Interviewer: The target is a Gins51 C-terminal domain-containing protein from a Candidatus Woesearchaeota archaeon, with this sequence: MTTILINYETIYESLRREKFRKELQLLDKDFIKNVVKYLKEKEEIIISQKQKGGTFSKEVEKTENELLNTKKMIKELYEKRESKIMNLALISSRGSQSAEDIKVMLEEEKSLYESLIEPLNSHKKKLLDNLLNGFNSSKEADKPEDIKIDEKEGKKSLIRFLQPIPKFVAEDLNIYGPFDEEDIGFIPEKSAEVLITKNKAEEIKTNESKKNN

The starting design is a 74-residue minibinder: SVEDLIEHGEEAAEEAYEEAENEEEFKEGMDPFWGYLENQYDKGKITKEEFKEVKKVVKKKVDELIEKLKKENQ

A model of the two together, with the target as the first chain:
Amino acid sequence: MTTILINYETIYESLRREKFRKELQLLDKDFIKNVVKYLKEKEEIIISQKQKGGTFSKEVEKTENELLNTKKMIKELYEKRESKIMNLALISSRGSQSAEDIKVMLEEEKSLYESLIEPLNSHKKKLLDNLLNGFNSSKEADKPEDIKIDEKEGKKSLIRFLQPIPKFVAEDLNIYGPFDEEDIGFIPEKSAEVLITKNKAEEIKTNESKKNN
Amino acid sequence: SVEDLIEHGEEAAEEAYEEAENEEEFKEGMDPFWGYLENQYDKGKITKEEFKEVKKVVKKKVDELIEKLKKENQ
């Protein structure tokens, strides 16, 4: 049983920390669950107060204002964290990661982070590659030269590491890592396959109907 | 402490001022802080005298920012 209390004071303090610090801030792992519980309890208190003192009592007004302010704070906190998570996903889609920042995400927030990385990378490949390489041939494969040491972006896979992995150079010649157990990486496909085959990582599925680009 | 609460209130006021387009929005943006201050008093973490002092100082800052809003509309 957690001893962390969620109430007006702790929500306000969490919001202030999130607003005034650059990094994603640590929240208790049960934060969302306890906020939902707090909101529900406040609504029940208001109902009871209305039954006792009437809809327009000062007691009801005070509690309703407190609930309204709490909802405003939660919306702001969500938006501040959402922006930071979007930026982390964007950075990760480009091949950079901060394992420390990812570790402070709530489990519910990791879902958003994970779902954003591949679409961002896919859009970059479609547009940026076209701009840089004059690509109009999604339906044609121009004959590439035999051996090119171009900065060619291959497919990447989103994986979760099952053990610590030291820094390595992948087939795209970029440096990845180091990673710890439970870290998430967006890694060139061949390097990811090797790690998965050796049981050092597992693929993160964003897999429903997102079939083949 | 009283000094910490005053700092928090002034930070809240500056941020609410930056986000607000008019006086009403600015005042509403301060509501979470006024609630936090009342909460601190209700829990006995500050005395009635300390509550009044923080409120007085922060309200002075709020009034100054309201005057700035009015001048910017001229």

How does it sit on the target?

Designer: Every structure and outcome here is a computational prediction, not an assay result. The binder uses two helices. On helix 1, His8 and Glu11 meet target Arg16, Glu15 forms a salt bridge with target Lys19, and Glu19 lies near the like-charged target Glu76.

On helix 2, Pro32, Phe33 and Tyr36 gather around target Tyr12. Farther along, the binder's Gln40, Lys43 and loop residue Lys45 engage target Glu9, while its Glu38 and Asp42 pair with target Lys62.

Interviewer: What happens with E14L/N39F, a mutation on each helix?

Designer: The pair is predicted to boost binding and becomes the current lead. Binder Asn39 only grazes target Tyr8 and Glu9, whereas the larger phenylalanine rests against both and reaches target Asn7. Binder position 14 has no lasting target contact before or after. The ring is thus the likelier cause, though neither mutation is tried alone.

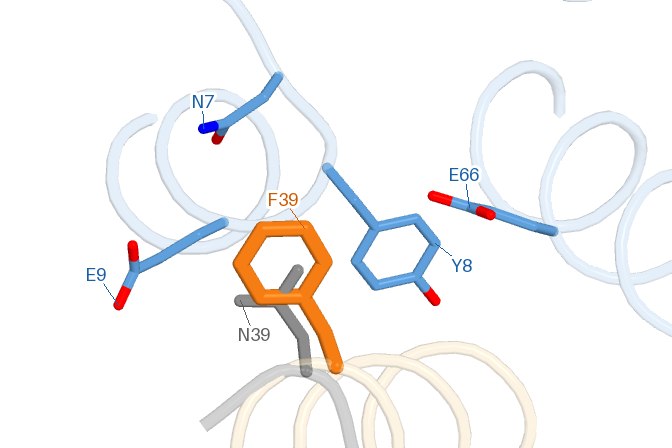
N39F is shown with target Asn7, Tyr8, Glu9 and Glu66, with the old side chain gray, the new one orange and target residues blue. These views use one predicted model apiece and draw its polar contacts as dashes; the text follows the consensus of the predictions, so the two can differ.

Interviewer: How about E11L, on helix 1?

Designer: It is predicted to diminish binding, so Glu11 stays. Leucine gives up the salt bridge to target Arg16 and merely brushes target Phe20, apparently too little nonpolar contact to repay the loss.

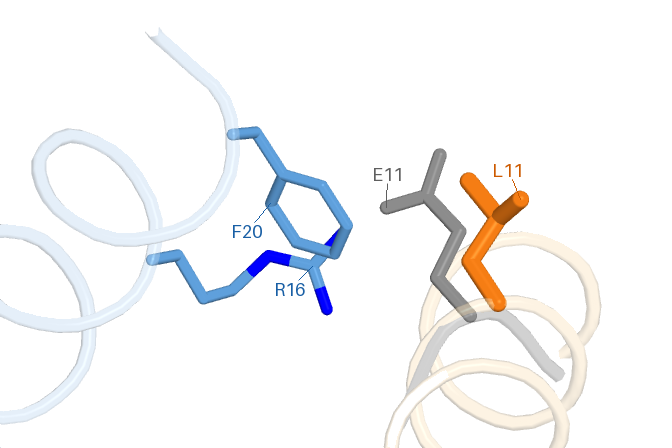
E11L is shown with target Arg16 and Phe20.

Interviewer: And E15D, a turn along that helix?

Designer: This mutant is predicted to boost binding and takes over as the current lead. Aspartate, one carbon shorter, keeps the salt bridge to target Lys19 and now lies against target Phe20. It remains near target Glu76, so a better fit seems a likelier explanation than escape from repulsion.

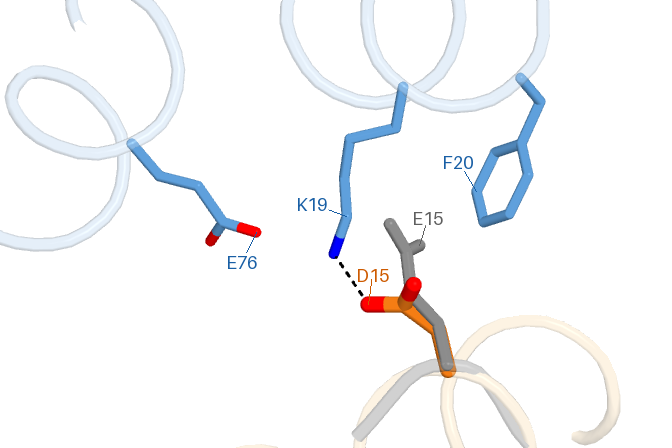
E15D is shown with target Lys19, Phe20 and Glu76.

Interviewer: What does E11D/D31E do?

Designer: Predicted binding is about the same, and neither mutation is kept. Binder Asp11 preserves glutamate's salt bridge to target Arg16 and its contact with target Phe20. On helix 2, Glu31 loses aspartate's bridge to target Lys72 and only skims target Tyr8 and Asn69. That bridge may matter little, or the mutations may offset each other.

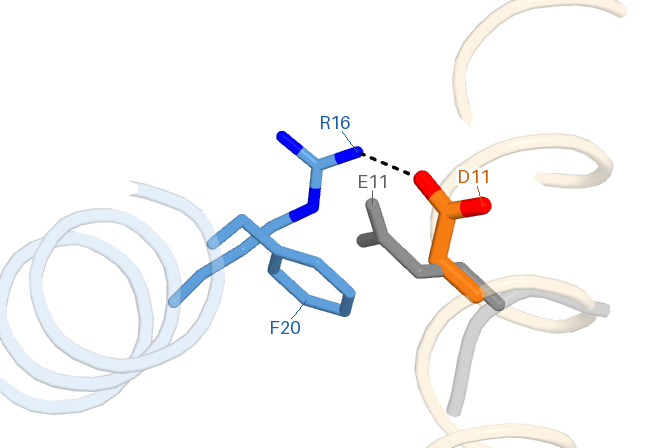
E11D is shown with target Arg16 and Phe20.

Interviewer: What about Y36I, on helix 2?

Designer: The prediction is diminished binding, so Tyr36 remains. Tyrosine lies across target Glu9, Tyr12 and Glu13 and hydrogen-bonds to Glu13. Isoleucine touches target Tyr8, Glu9 and Tyr12, but its side chain cannot make that bond. Binder Phe33 also loses contact with target Tyr12, and binder Phe39 with target Asn7, suggesting that the tyrosine helps seat its neighbours.

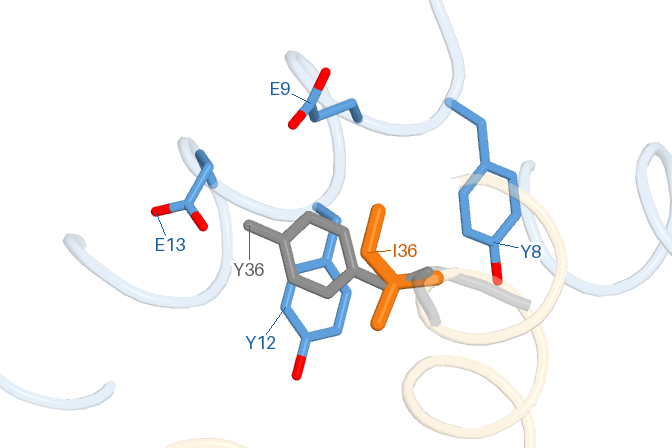
Y36I is shown with target Tyr8, Glu9, Tyr12 and Glu13.

Interviewer: How does Q40K, on the same helix, fare?

Designer: It leaves predicted binding essentially unchanged and is set aside. Glutamine's hydrogen bond to target Glu9 becomes a salt bridge, and binder Lys45 settles against that glutamate too. Charged groups must shed water to pair, which may cancel the benefit.

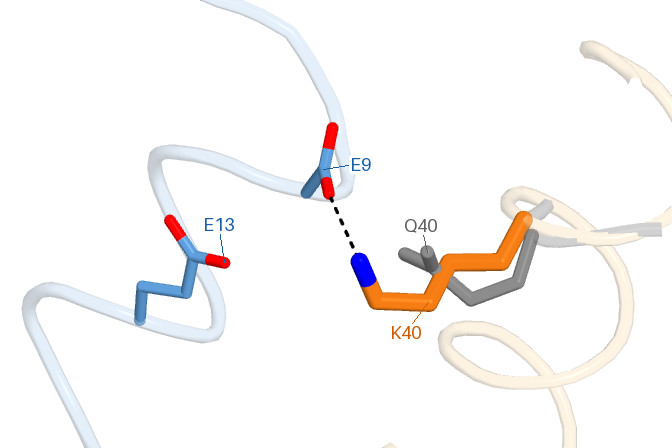
Q40K is shown with target Glu9 and Glu13.

Interviewer: Back on helix 1, what comes of D15N?

Designer: Asparagine is predicted to diminish binding, so the current lead keeps Asp15. The similarly sized amide still touches target Phe20, but the salt bridge to target Lys19 becomes a hydrogen bond. Attraction to that lysine appears to outweigh any repulsion from target Glu76.

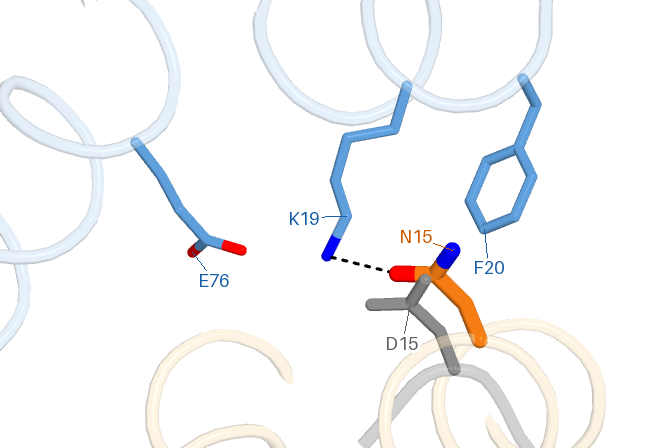
D15N is shown with target Lys19, Phe20 and Glu76.

Interviewer: And the combination D15N/Y36F?

Designer: Together they are predicted to diminish binding greatly, and both are dropped. Binder Asn15 now hardly reaches target Lys19 and loses target Phe20. Binder Phe36 stays against target Glu9 and Tyr12 but, lacking the hydroxyl, loses both the hydrogen bond and the contact with target Glu13. The steeper fall than with D15N alone suggests the hydroxyl matters, at least alongside Asn15.

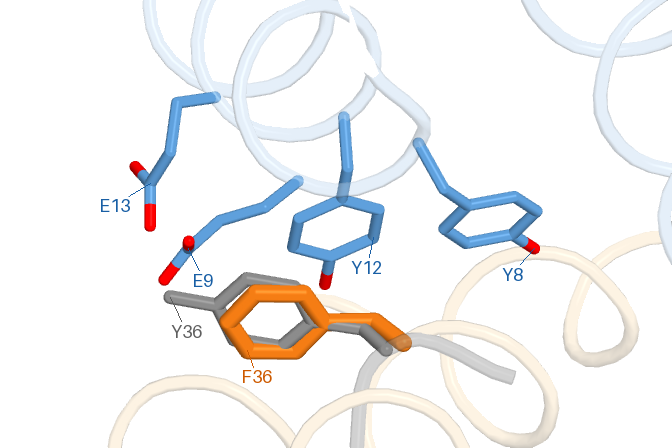
Y36F is shown with target Tyr8, Glu9, Tyr12 and Glu13.

Interviewer: What is the effect of P32V, on helix 2?

Designer: It is predicted to diminish binding, and proline stays. Proline nestles against target Tyr12 and Met73, with a backbone hydrogen bond to target Tyr8. Valine keeps that packing and adds target Lys72, but its backbone bonds to target Asn69 instead.

Elsewhere, binder Gly35 and Tyr36 pick up target Tyr8, and binder Phe39 reaches target Glu66, while binder Phe33 loses target Tyr12 and binder Tyr36 loses target Glu9. The helix seems to settle less favorably despite the new contacts.

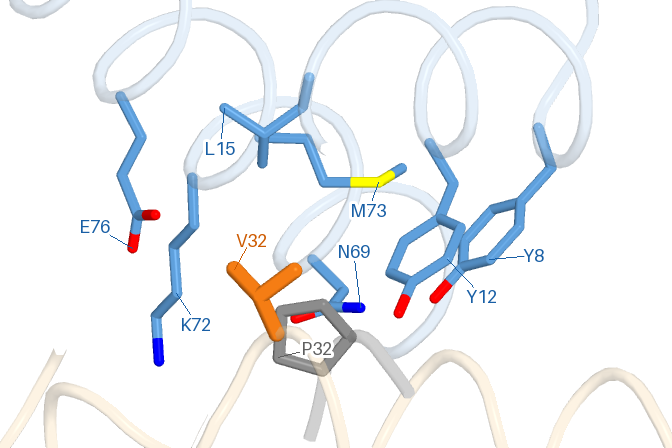
P32V is shown with target Tyr8, Tyr12, Leu15, Asn69, Lys72, Met73 and Glu76.

Interviewer: How about H8I, on helix 1?

Designer: A boost in binding is predicted, making this mutant the current lead. In the previous lead, histidine leans only on target Arg16. Isoleucine keeps that contact and adds target Tyr12, plausibly extending the nonpolar cover that helix 2 gives this ring.

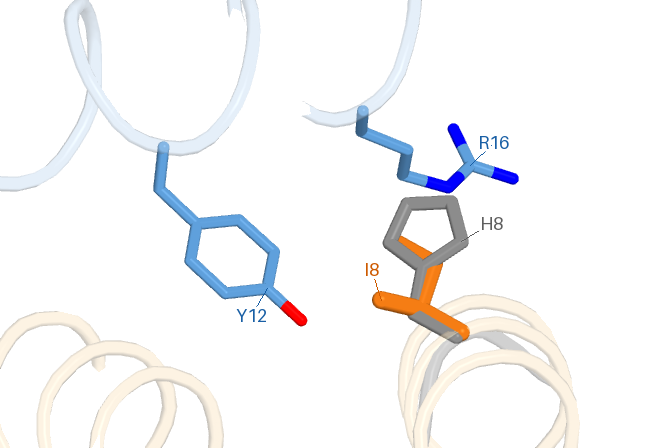
H8I is shown with target Tyr12 and Arg16.

Interviewer: What does A12F do, a turn away?

Designer: This one is predicted to diminish binding, so binder Ala12 is retained. Alanine just grazes target Tyr12, while phenylalanine presses against target Tyr12, Leu15, Lys19 and Phe20. However, binder Tyr36 loses its hydrogen bond and contact with target Glu13. The added bulk may disturb an interaction worth more than those it creates.

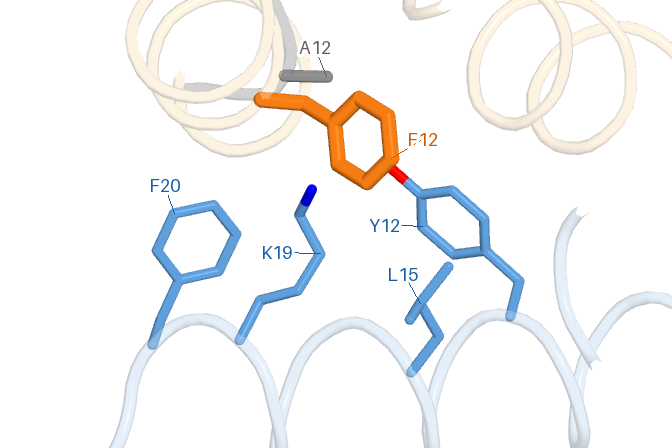
A12F is shown with target Tyr12, Leu15, Lys19 and Phe20.

Interviewer: And D31N, on helix 2?

Designer: Predicted binding holds steady, and Asp31 stays. Asparagine trades the salt bridge to target Lys72 for faint contact with target Tyr8 and Asn69, as glutamate does. That bridge looks dispensable.

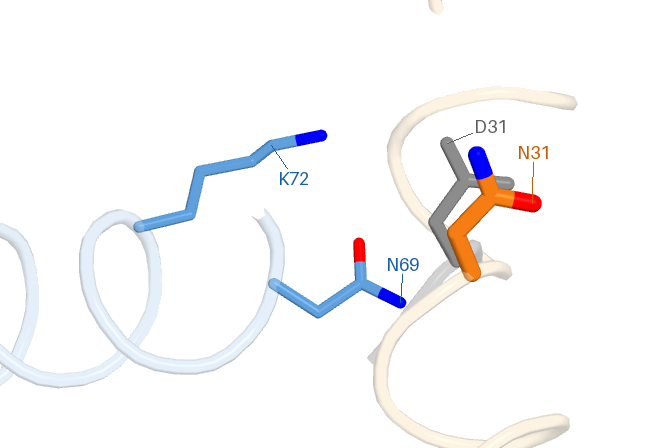
D31N is shown with target Asn69 and Lys72.

Interviewer: What about E19R, a charge reversal on helix 1?

Designer: No real change in binding is predicted, so the current lead stands. Binder Glu19 pairs with target Lys80 but sits near target Glu76. Arginine pairs with that glutamate but sits near target Lys19. Either charge meets both attraction and repulsion, which may explain the tie.

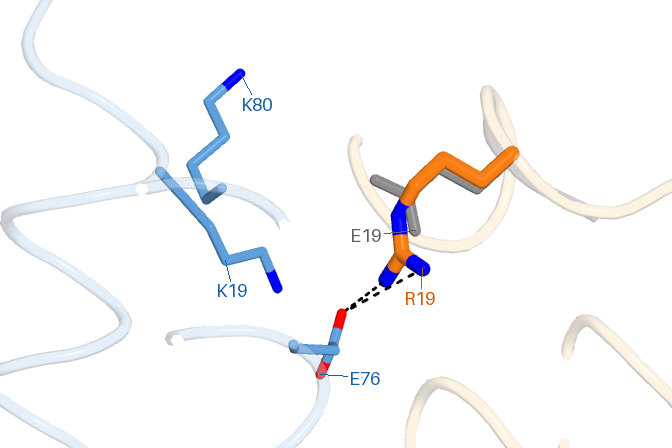
E19R is shown with target Lys19, Glu76 and Lys80.

Interviewer: How does Q40H, on helix 2, compare?

Designer: It comes out about level in predicted binding and is not adopted. Histidine keeps glutamine's hydrogen bond to target Glu9 and also rests against that residue, with no evident benefit.

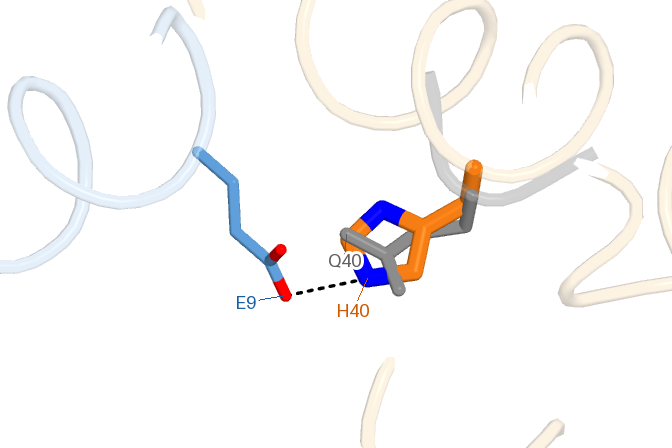
Q40H is shown with target Glu9.

Interviewer: What happens with E19W, on helix 1?

Designer: Binding is predicted to stay much the same, so Glu19 remains. Tryptophan finds no stable contact with the target. It removes both the bridge to target Lys80 and the repulsion from target Glu76, which may roughly cancel.

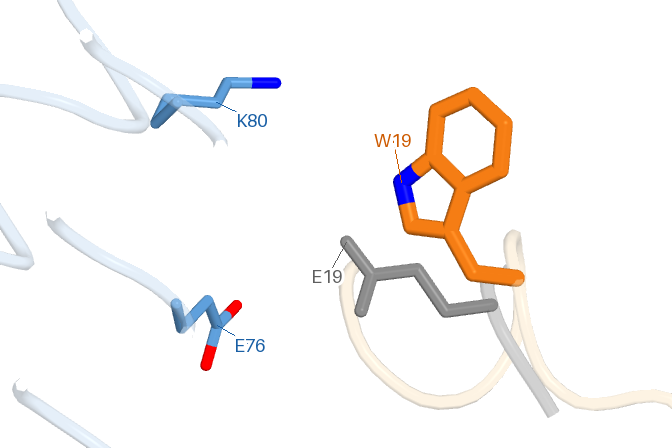
E19W is shown with target Glu76 and Lys80.

Interviewer: And F33L, on helix 2?

Designer: The mutation is neutral for predicted binding, and Phe33 is kept. Leucine still sits against target Tyr12, although binder Ile8 loses its contact there. An aromatic ring seems unnecessary at this position.

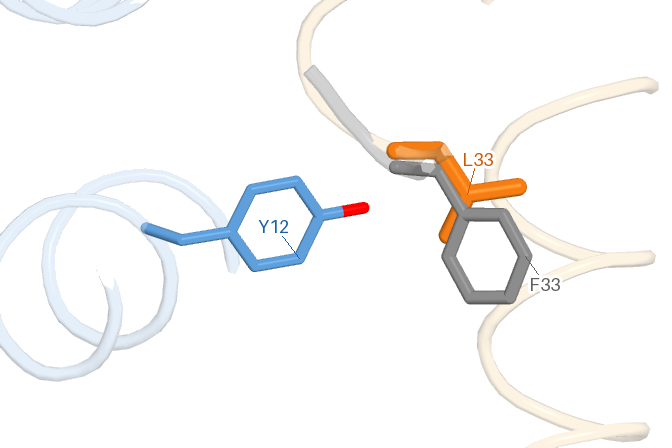
F33L is shown with target Tyr12.

Interviewer: Which design is best overall?

Designer: The one carrying H8I/E14L/E15D/N39F, which is predicted to boost binding greatly over the start and has a confidently modelled interface. Its sequence is: SVEDLIEIGEEAALDAYEEAENEEEFKEGMDPFWGYLEFQYDKGKITKEEFKEVKKVVKKKVDELIEKLKKENQ

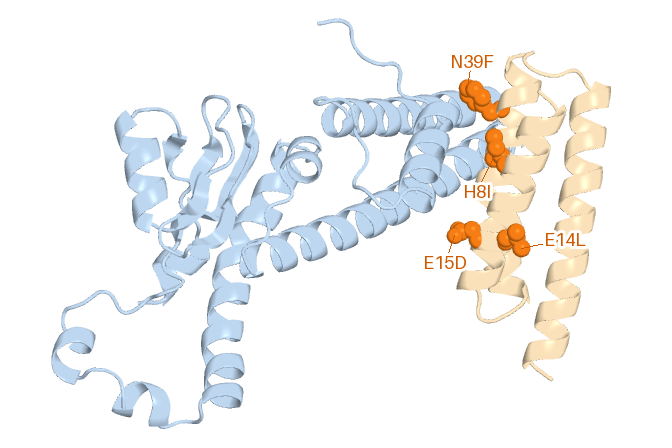
The whole final complex is shown with the target pale blue, the binder pale orange and the side chains changed by H8I/E14L/E15D/N39F as orange spheres.

Interviewer: So what does this target want from a binder?

Designer: The predictions favor nonpolar cover around target Tyr12, supplied by the binder's Ile8, Pro32, Tyr36 and either phenylalanine or leucine at 33. Tyrosine appears to suit position 36 because it also hydrogen-bonds to target Glu13. Binder Phe39 probably extends this surface usefully, though its effect cannot be separated from that of Leu14.

Beside that patch, they favor acids facing target Arg16 and Lys19: glutamate or apparently aspartate at binder position 11, and preferably aspartate at 15. Binder positions 19, 31 and 40 tolerate the substitutions tried, without gain.

They argue against removing the charge at binder position 11 or 15, replacing Pro32 or Tyr36, or putting a bulky ring at 12. In these models, new contacts seem to help only when the important existing ones stay in place.